Target, a bacterial DUF2267 domain-containing protein: MAEDRDPQRRSGAPQDEEHAEERRELSIEERRARRSAMRASQTYARFIDHLCDRGGMSPSVAQQAAVSVLCGLEQRIQAEESQDLEAQLPRKLTELLHRCERHDADPRPSKFGRDELLKLVGEDLALNPDAVEPVVRAVMDAVRHQISEGEAEDVSAQLPADIRHLWLPTM

Starting binder, a nanobody numbered sequentially along its chain: QVQLVESGGALVQPGGSLRLSCAASGFTNNVYTVRWYRQAPGKEREWVAGMNTDLSSTSYEDSVKGRFTISRDDARNTVYLQMNSLKPEDTAVYYCNVRVEREYWGQGTQVTVSS

Predicted starting complex, target first:
């Protein structure tokens, strides 16, 4: 005689409707900003795990790669875009980024392209030149997965074509 | 706490050889990337060579390829730079560098290549 009844829990305690009927309309920009903020919440550990899986490297090397690539990327975008990008990245990553001597160097290099970016990353990681591009693409992929689609488009628009090719997903 | 100590710099004739050492201590993790830089008088510091033990990779600046070799002795926690066929333009202070949570530099060792 086993009657397995669960009177089941009721959902739906009455609650105040706070905004369904009186919501102001949001602009396209406001809606995009809200989606951006909601998607910016990934932790440092998830970012590193993604990069380790995609790039085939240890967590320590993944951290070095992320800092090296982001340092170079931010030298090619405007300071306001760098702030927007960093707002969507894990705090530990941005703290490490600001310890990079090149990030705060004066004078900053400007108007470098793909080859100089790959050279600098290769020097940081002690990689042969032919091995650098996959690592750079892996880091940029991990960054794009961390940030909103709108922020990824804003970064893309500021990059020169040869670096943008590294930023965009491969076909 | 973290210390890097270079040694092995000397005065040597063109065509000669030297081996530089970088002894590392005070690290709580394995050191995965060790780099050599050099700075000639009146010039900016430039990258020379690097080793990534995690990725089993070495790389060299074009002007030293085939002449310089980076290697590691795990038992002594020491990285070496073997410099062969030395030229006067190799004259510089040589520094080793590692990056863990931040960059660490040694004090430098002077290499002078002169007749």
């Amino acid at each position: 005689m086993a009657e397995d009844r669960d009177p089941q829990r009721r959902s739906g305690a009455p609650q105040d409707e706070e905004h369904a009927e009186e919501r102001r309309e949001l602009s396209i920009e406001e809606r995009r900003a809200r989606r951006s903020a909601m998607r910016a919440s990934q932790t440092y550990a998830r970012f590193i795990d993604h990069l380790c899986d995609r790039g085939g490297m240890s967590p320590s090397v993944a951290q070095q790669a992320a800092v090296s690539v982001l340092c170079g990327l931010e030298q090619r975008i405007q300071a306001e875009e760098s702030q927007d990008l960093e707002a969507q990245l894990p705090r530990k990553l941005t703290e490490l980024l600001h310890r990079c001597e090149r990030h705060d160097a004066d004078p900053r290099p400007s108007k470098f392209g793909r080859d100089e970016l790959l050279k600098l990353v290769g020097e940081d990681l002690a990689l042969n030149p032919d091995a650098v591009e996959p690592v750079v693409r892996a880091v940029m992929d991990a960054v794009r997965h961390q940030i909103s689609e709108g922020e990824a488009e804003d970064v893309s628009a500021q990059l020169p074509a040869d670096i943008r090719h590294l930023w965009l997903p491969t076909m | 706490q973290v210390q890097l100590v270079e040694s092995g710099g000397a005065l040597v004739q063109p065509g000669g050889s030297l081996r530089l050492s970088c002894a590392a201590s005070g690290f709580t993790n394995n050191v995965y990337t060790v780099r050599w830089y050099r700075q000639a008088p009146g010039k900016e510091r430039e990258w020379v060579a690097g080793m990534n033990t995690d990725l089993s990779s070495t790389s060299y600046e074009d002007s030293v390829k085939g002449r310089f070799t980076i290697s590691r002795d795990d038992a002594r926690n020491t990285v070496y730079l073997q410099m062969n066929s030395l030229k006067p333009e190799d004259t510089a202070v040589y520094y080793c560098n590692v990056r863990v949570e931040r960059e660490y530099w040694g004090q430098g060792t002077q290499v002078t290549v002169s007749s």

The site spans the target's helical stretches around Q64, L96 to R102, and E123 to L125, plus loop residues such as S58, A126 and L127. All structures and binding effects here are computed, not measured, and may be mistaken. Each mutant is compared with the parent sequence, the best design up to that point.

## N52H and S57T

What happens with N52H and S57T in CDR2, where the old side chains hydrogen-bond to the backbone of target L125 and A126, respectively? The mutant is a better predicted binder and becomes the parent sequence. H52 hydrogen-bonds to target Q64 and rests against L125, while T57 keeps the A126 bond and adds contact with target L127. Histidine's ring may help by bridging two parts of the site.

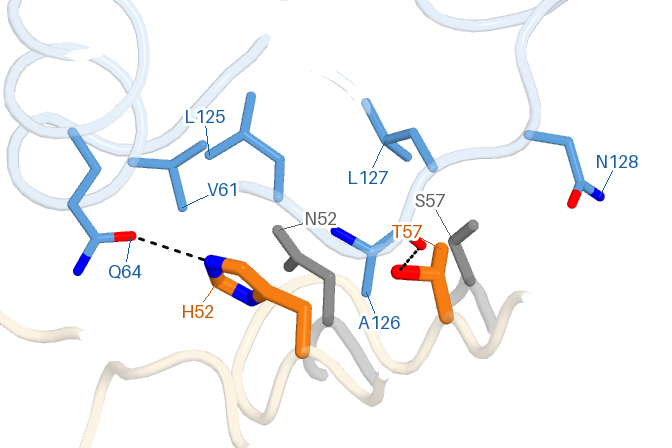
N52H and S57T near target Q64 and L125 to L127, with old side chains gray, new ones orange and target residues blue. These views use one predicted model apiece and draw its polar contacts as dashes; the text counts only contacts that most of the models share.

## D54I

CDR2's D54 hydrogen-bonds to target S58 and touches V61, so how does D54I fare? It is predicted to bind far worse, with no reliable placement on the target. Isoleucine cannot make that hydrogen bond, a likely cause.

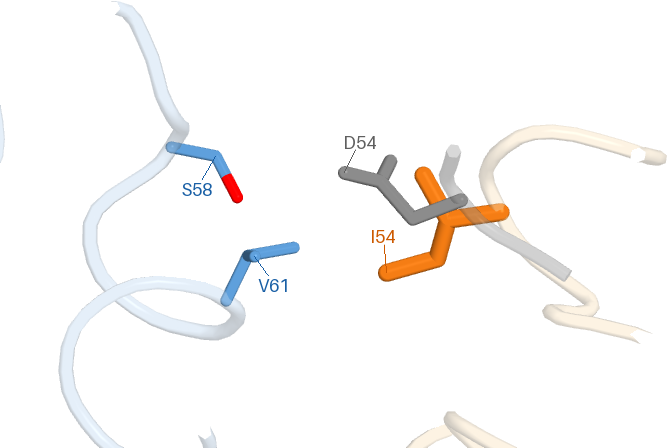
D54I overlaid on the parent's pose, beside target S58 and V61.

## E101L

What does E101L do in CDR3, where the glutamate forms a salt bridge with target R99? The result is a far poorer predicted binder with no dependable pose. This parent may rely on the charge pair.

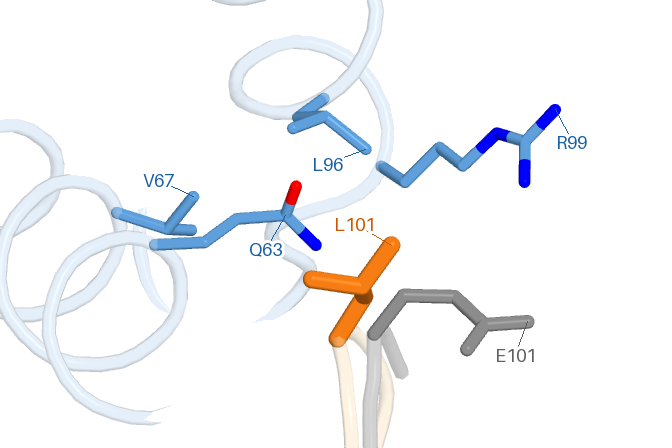
E101L among target Q63, V67, L96 and R99.

## R99F and E103Y

In CDR3, binder R99 forms a salt bridge with target D124, and binder E103 sits near the like charges of target E101 and D124. What follows from R99F with E103Y? Predicted binding improves, and both edits are kept. F99 lies against target Q64, S68 and D124, and its backbone bonds to Q64. Y103 contacts target E101 and R102 and hydrogen-bonds to D124. Added packing and relief of repulsion probably outweigh the lost salt bridge.

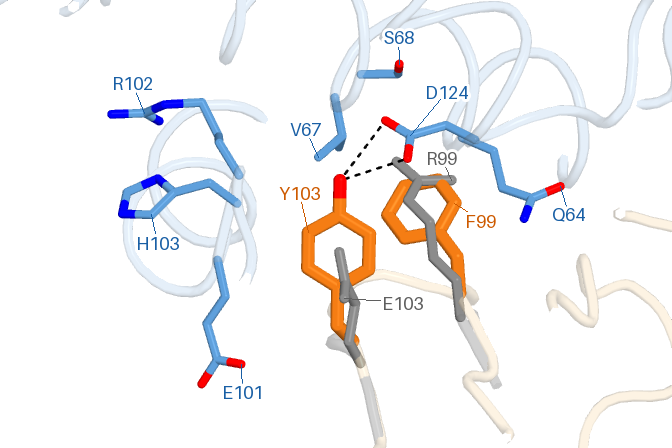
R99F and E103Y with target Q64, S68, E101, R102 and D124.

## E101L in the current parent

Binder E101 now touches target L96 and no longer pairs with target R99. How does E101L do here? It is predicted to bind better and joins the parent sequence. L101 nestles against target Q63, Q64 and L96, and binder V100 gains a backbone bond to Q64. With no salt bridge left to lose, a nonpolar side chain apparently suits this patch. An edit's value can depend on its neighbors.

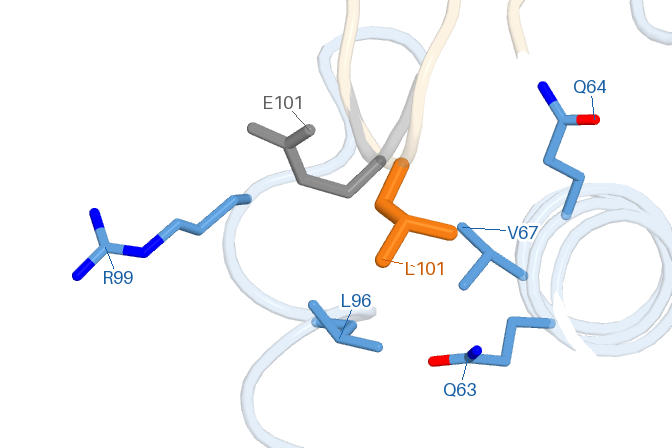
E101L beside target Q63, Q64, V67 and L96.

## V31H and T57A

CDR1's V31 touches target S60, and binder T57 bonds to the backbone of target A126. What comes of V31H with T57A? The pair is predicted to bind far worse. H31 still meets S60, but A57 has no hydroxyl and only grazes the target's loop. That lost bond is a plausible cause, though either edit could contribute.

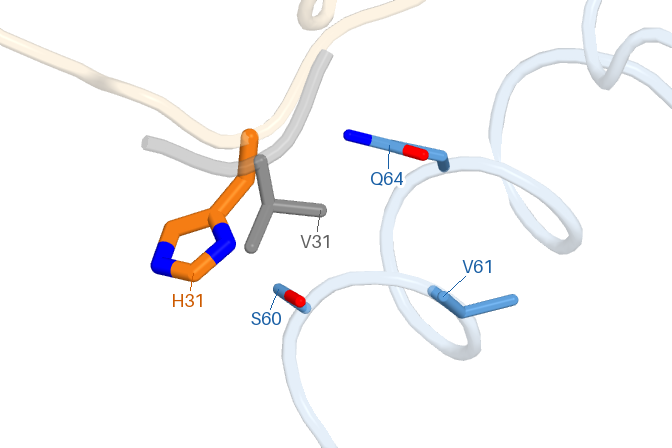
V31H near target S60, V61 and Q64.

## L101P

With binder L101 lying against target Q63, Q64 and L96, what does L101P change? It makes a poorer predicted binder. Proline touches target Q64 and V67 but misses L96, and binder V100 loses its bond to Q64. The short, rigid ring probably restricts both reach and loop shape.

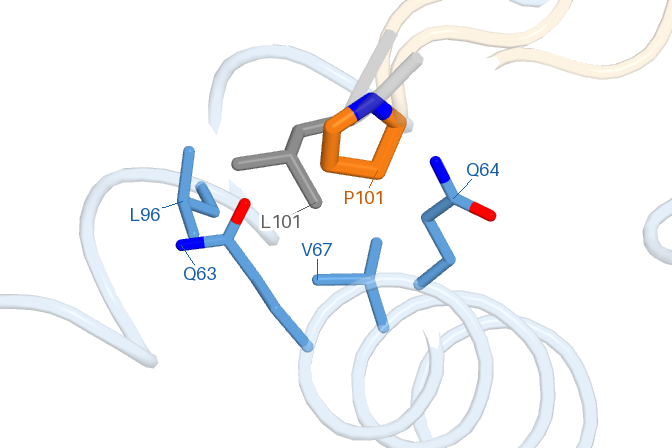
L101P with target Q63, Q64, V67 and L96.

## F99L and L101F

What if F99L and L101F swap the binder's phenylalanine, on target Q64, V67 and D124, with its leucine, on target Q63, Q64 and L96? Predicted binding is far worse. L99 retains only D124, F101 loses Q64, and the CDR3 backbone bonds to Q64 disappear. Side-chain shape seems to matter beyond overall hydrophobicity.

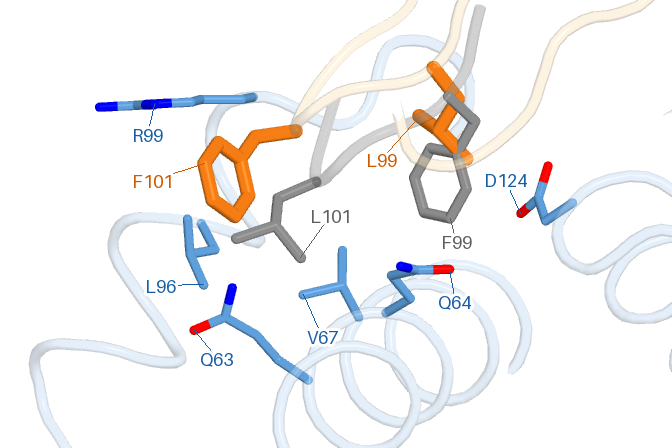
F99L and L101F around target Q63, Q64, V67, L96 and D124.

## M51N and T58R

CDR2's M51 and T58 only brush target A126, so what do M51N and T58R do? Together they give a far poorer predicted binder. Both new residues remain peripheral, and binder F99 loses touch with target V67. The contacts do not explain a drop this large.

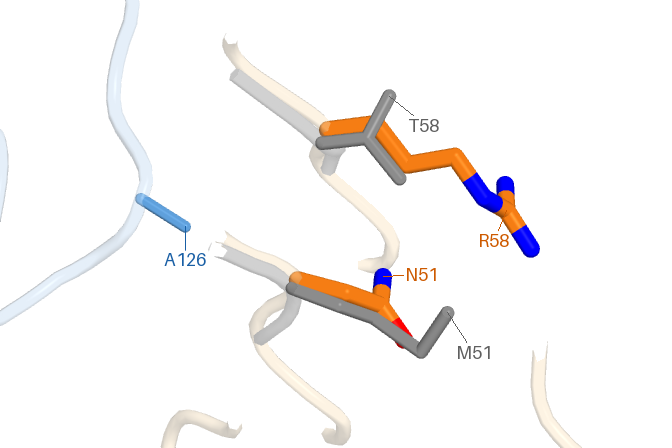
M51N and T58R near target A126.

## F99L and Y103S

Binder F99 covers target Q64, V67 and D124, while Y103 touches target E101 and hydrogen-bonds to target R102 and D124. How do F99L and Y103S fare together? The mutant is predicted to bind worse. L99 again keeps only D124, and S103 bonds to target E101 alone. Smaller side chains likely leave this surface underfilled.

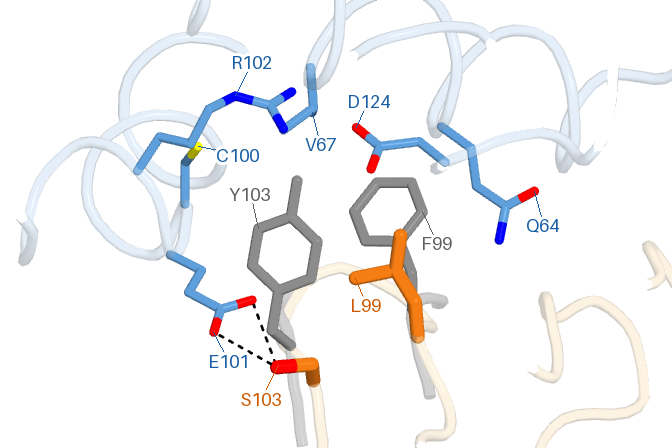
F99L and Y103S with target Q64, V67, E101, R102 and D124.

## T58A and Y103F

What about T58A, at a residue skimming target A126, with Y103F, at the tyrosine bonded to target R102 and D124? This is a far poorer predicted binder. A58 stays marginal, and F103 still touches target E101 and D124 but makes no hydrogen bonds. The missing hydroxyl is the likelier culprit, although T58A may share the blame.

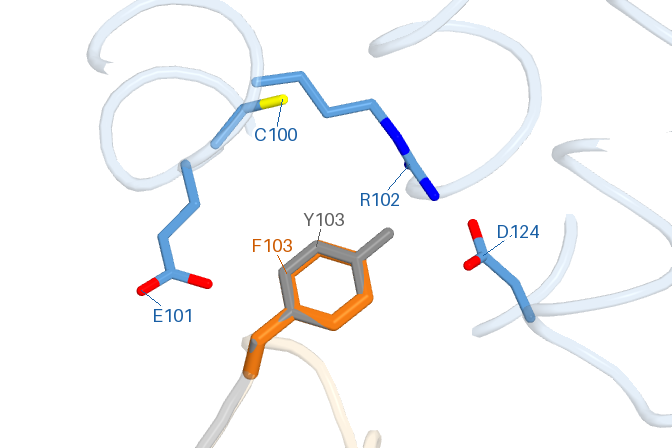
Y103F beside target E101, R102 and D124.

## Y103L

How does Y103L alone affect the binder's tyrosine contact with target E101, R102 and D124? Predicted binding falls sharply. Leucine hardly reaches the target, suggesting that this charged patch favors tyrosine's length and polar tip.

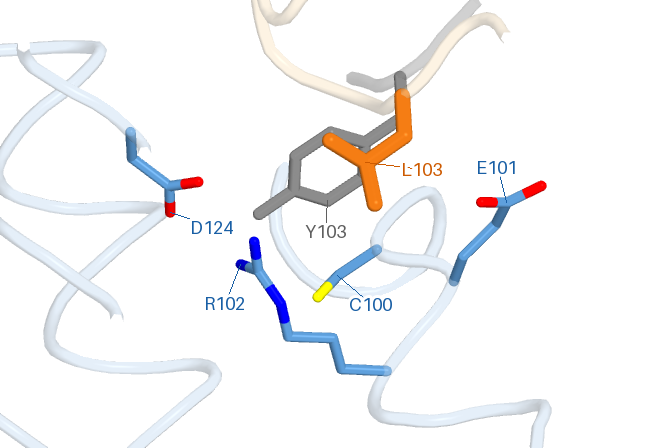
Y103L beside target E101, R102 and D124.

## R35Q and T58V

Binder R35 bonds to the backbone of target E123 and forms a salt bridge with D124, while binder T58 grazes target A126. What is the effect of R35Q with T58V? Predicted binding is about the same, so the parent sequence stays. Q35 and V58 make little contact, but binder T57 gains a bond to the backbone of target L125. Either that compensates, or the salt bridge contributes little.

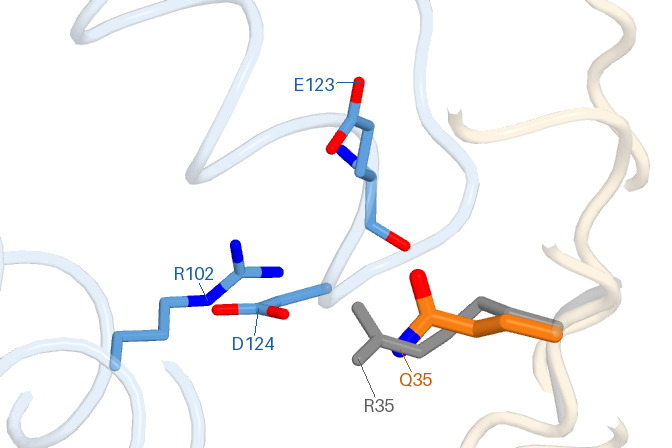
R35Q near target R102, E123 and D124.

## Y32Q and G50E

Binder Y32 and G50 lightly touch target Q64 and A126, respectively. Where do Y32Q and G50E lead? The mutant is predicted to bind far worse, and its pose is uncertain. A glutamate may be crowded here or repelled by target E123 and D124, though Y32Q could also matter.

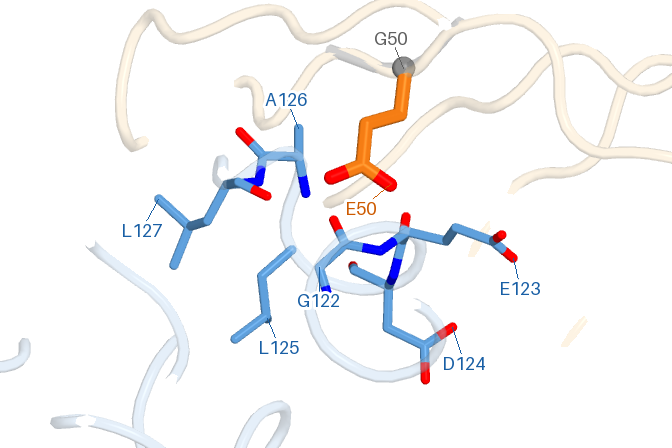
G50E overlaid on the parent's pose, near target E123 to A126.

## T33S and V100A

Binder T33 bonds to the backbone of target D124 and rests on D124 and L125, while V100's backbone bonds to target Q64. What happens on trimming them with T33S and V100A? The outcome is a far poorer predicted binder. S33 keeps the bond but loses the packing, and CDR3's backbone bonds to Q64 vanish. The removed methyl groups may support both fit and loop shape.

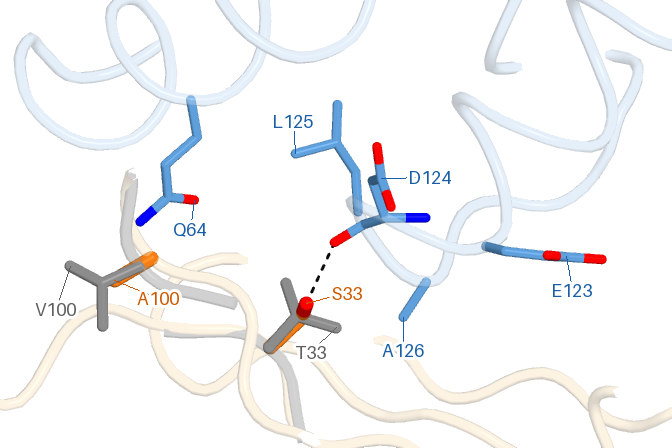
T33S and V100A with target Q64, D124 and L125.

## G50L and L55W

Binder G50 lies just by target A126, and L55 contacts target V61 and L127. What does enlarging them with G50L and L55W do? Predicted binding is far worse, with no trustworthy pose. Crowding at either position could be responsible.

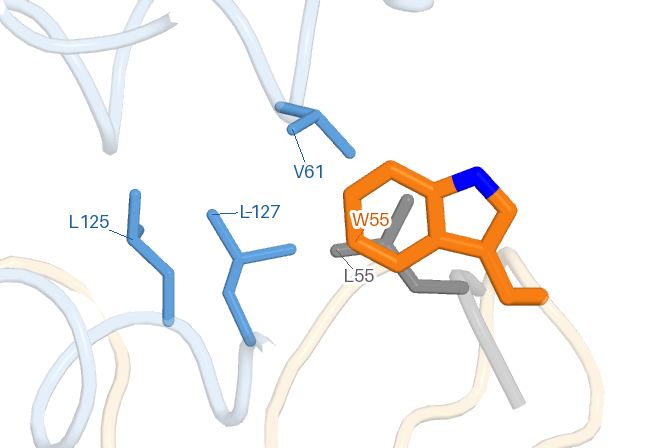
L55W near target V61, L125 and L127.

## H52N

Binder H52 hydrogen-bonds to target Q64 and leans on L125, so what does reverting it with H52N do? The mutant is predicted to bind far worse. Asparagine bonds to the L125 backbone instead, and CDR3's backbone bonds to Q64 go too. This single edit suggests that histidine helps organize the interface around Q64.

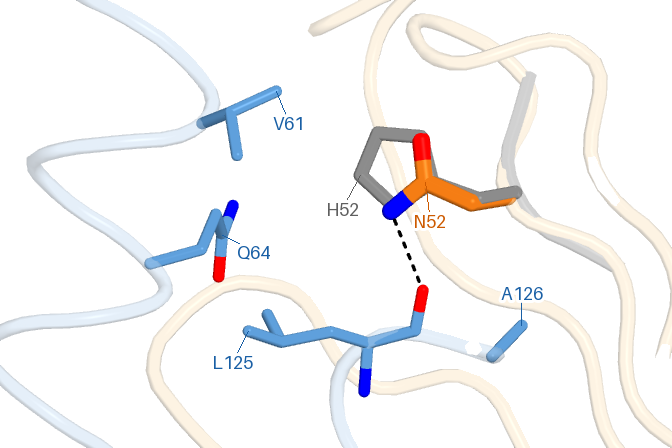
H52N with target Q64, L125 and A126.

## T33A and R35K

Binder T33 bonds to the backbone of target D124, and R35 engages target E123 and D124. How do T33A and R35K fare? They yield a far poorer predicted binder. K35 keeps the salt bridge, but both residues lose their bonds to the target's backbone, and CDR3 loses its bonds to Q64. Since the R35Q mutant held level, T33A is the stronger suspect.

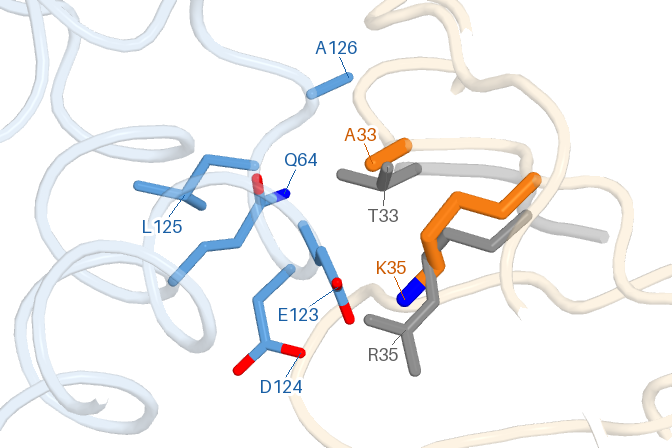
T33A and R35K near target E123, D124 and L125.

## What this target favors

The best design carries N52H, S57T, R99F, E101L and E103Y. It is predicted to bind far better than the starting nanobody, with a confidently modelled interface.

Its sequence: QVQLVESGGALVQPGGSLRLSCAASGFTNNVYTVRWYRQAPGKEREWVAGMHTDLSTTSYEDSVKGRFTISRDDARNTVYLQMNSLKPEDTAVYYCNVFVLRYYWGQGTQVTVSS

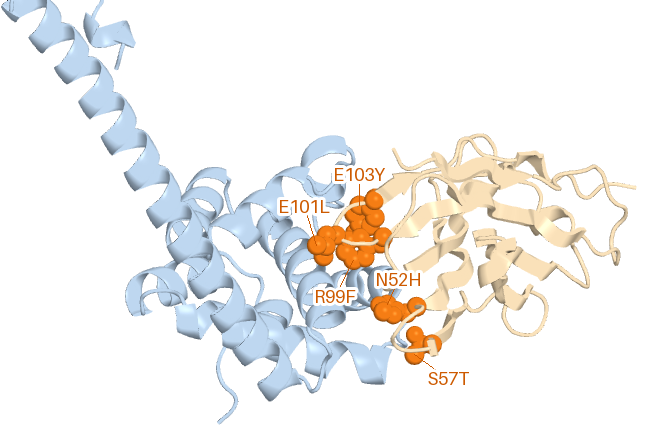
The final complex, with the target pale blue, the binder pale orange and side chains that differ from the start as orange spheres.

The predictions favor a binder organized around target Q64, with hydrogen bonds from H52 and the backbone of binder positions 99 and 100. In CDR3 they prefer phenylalanine at 99 against target V67, and tyrosine at 103, its hydroxyl reaching target R102 and D124. Leucine at binder 101 suits target L96, but is favored only once those aromatics are present.

Elsewhere, the preferred design uses threonines at binder 33 and 57 to bond to the target's backbone at D124 and A126. Its D54 bonds to target S58, and its L55 lies between target V61 and L127. The salt bridge from binder R35 appears more negotiable.

The predictions argue against removing the polar groups at binder 54 and 103, or placing proline at 101. More tentatively, since those edits came in pairs, they discourage shrinking binder 33, 57, 99 or 100 and adding bulk at 50 or 55.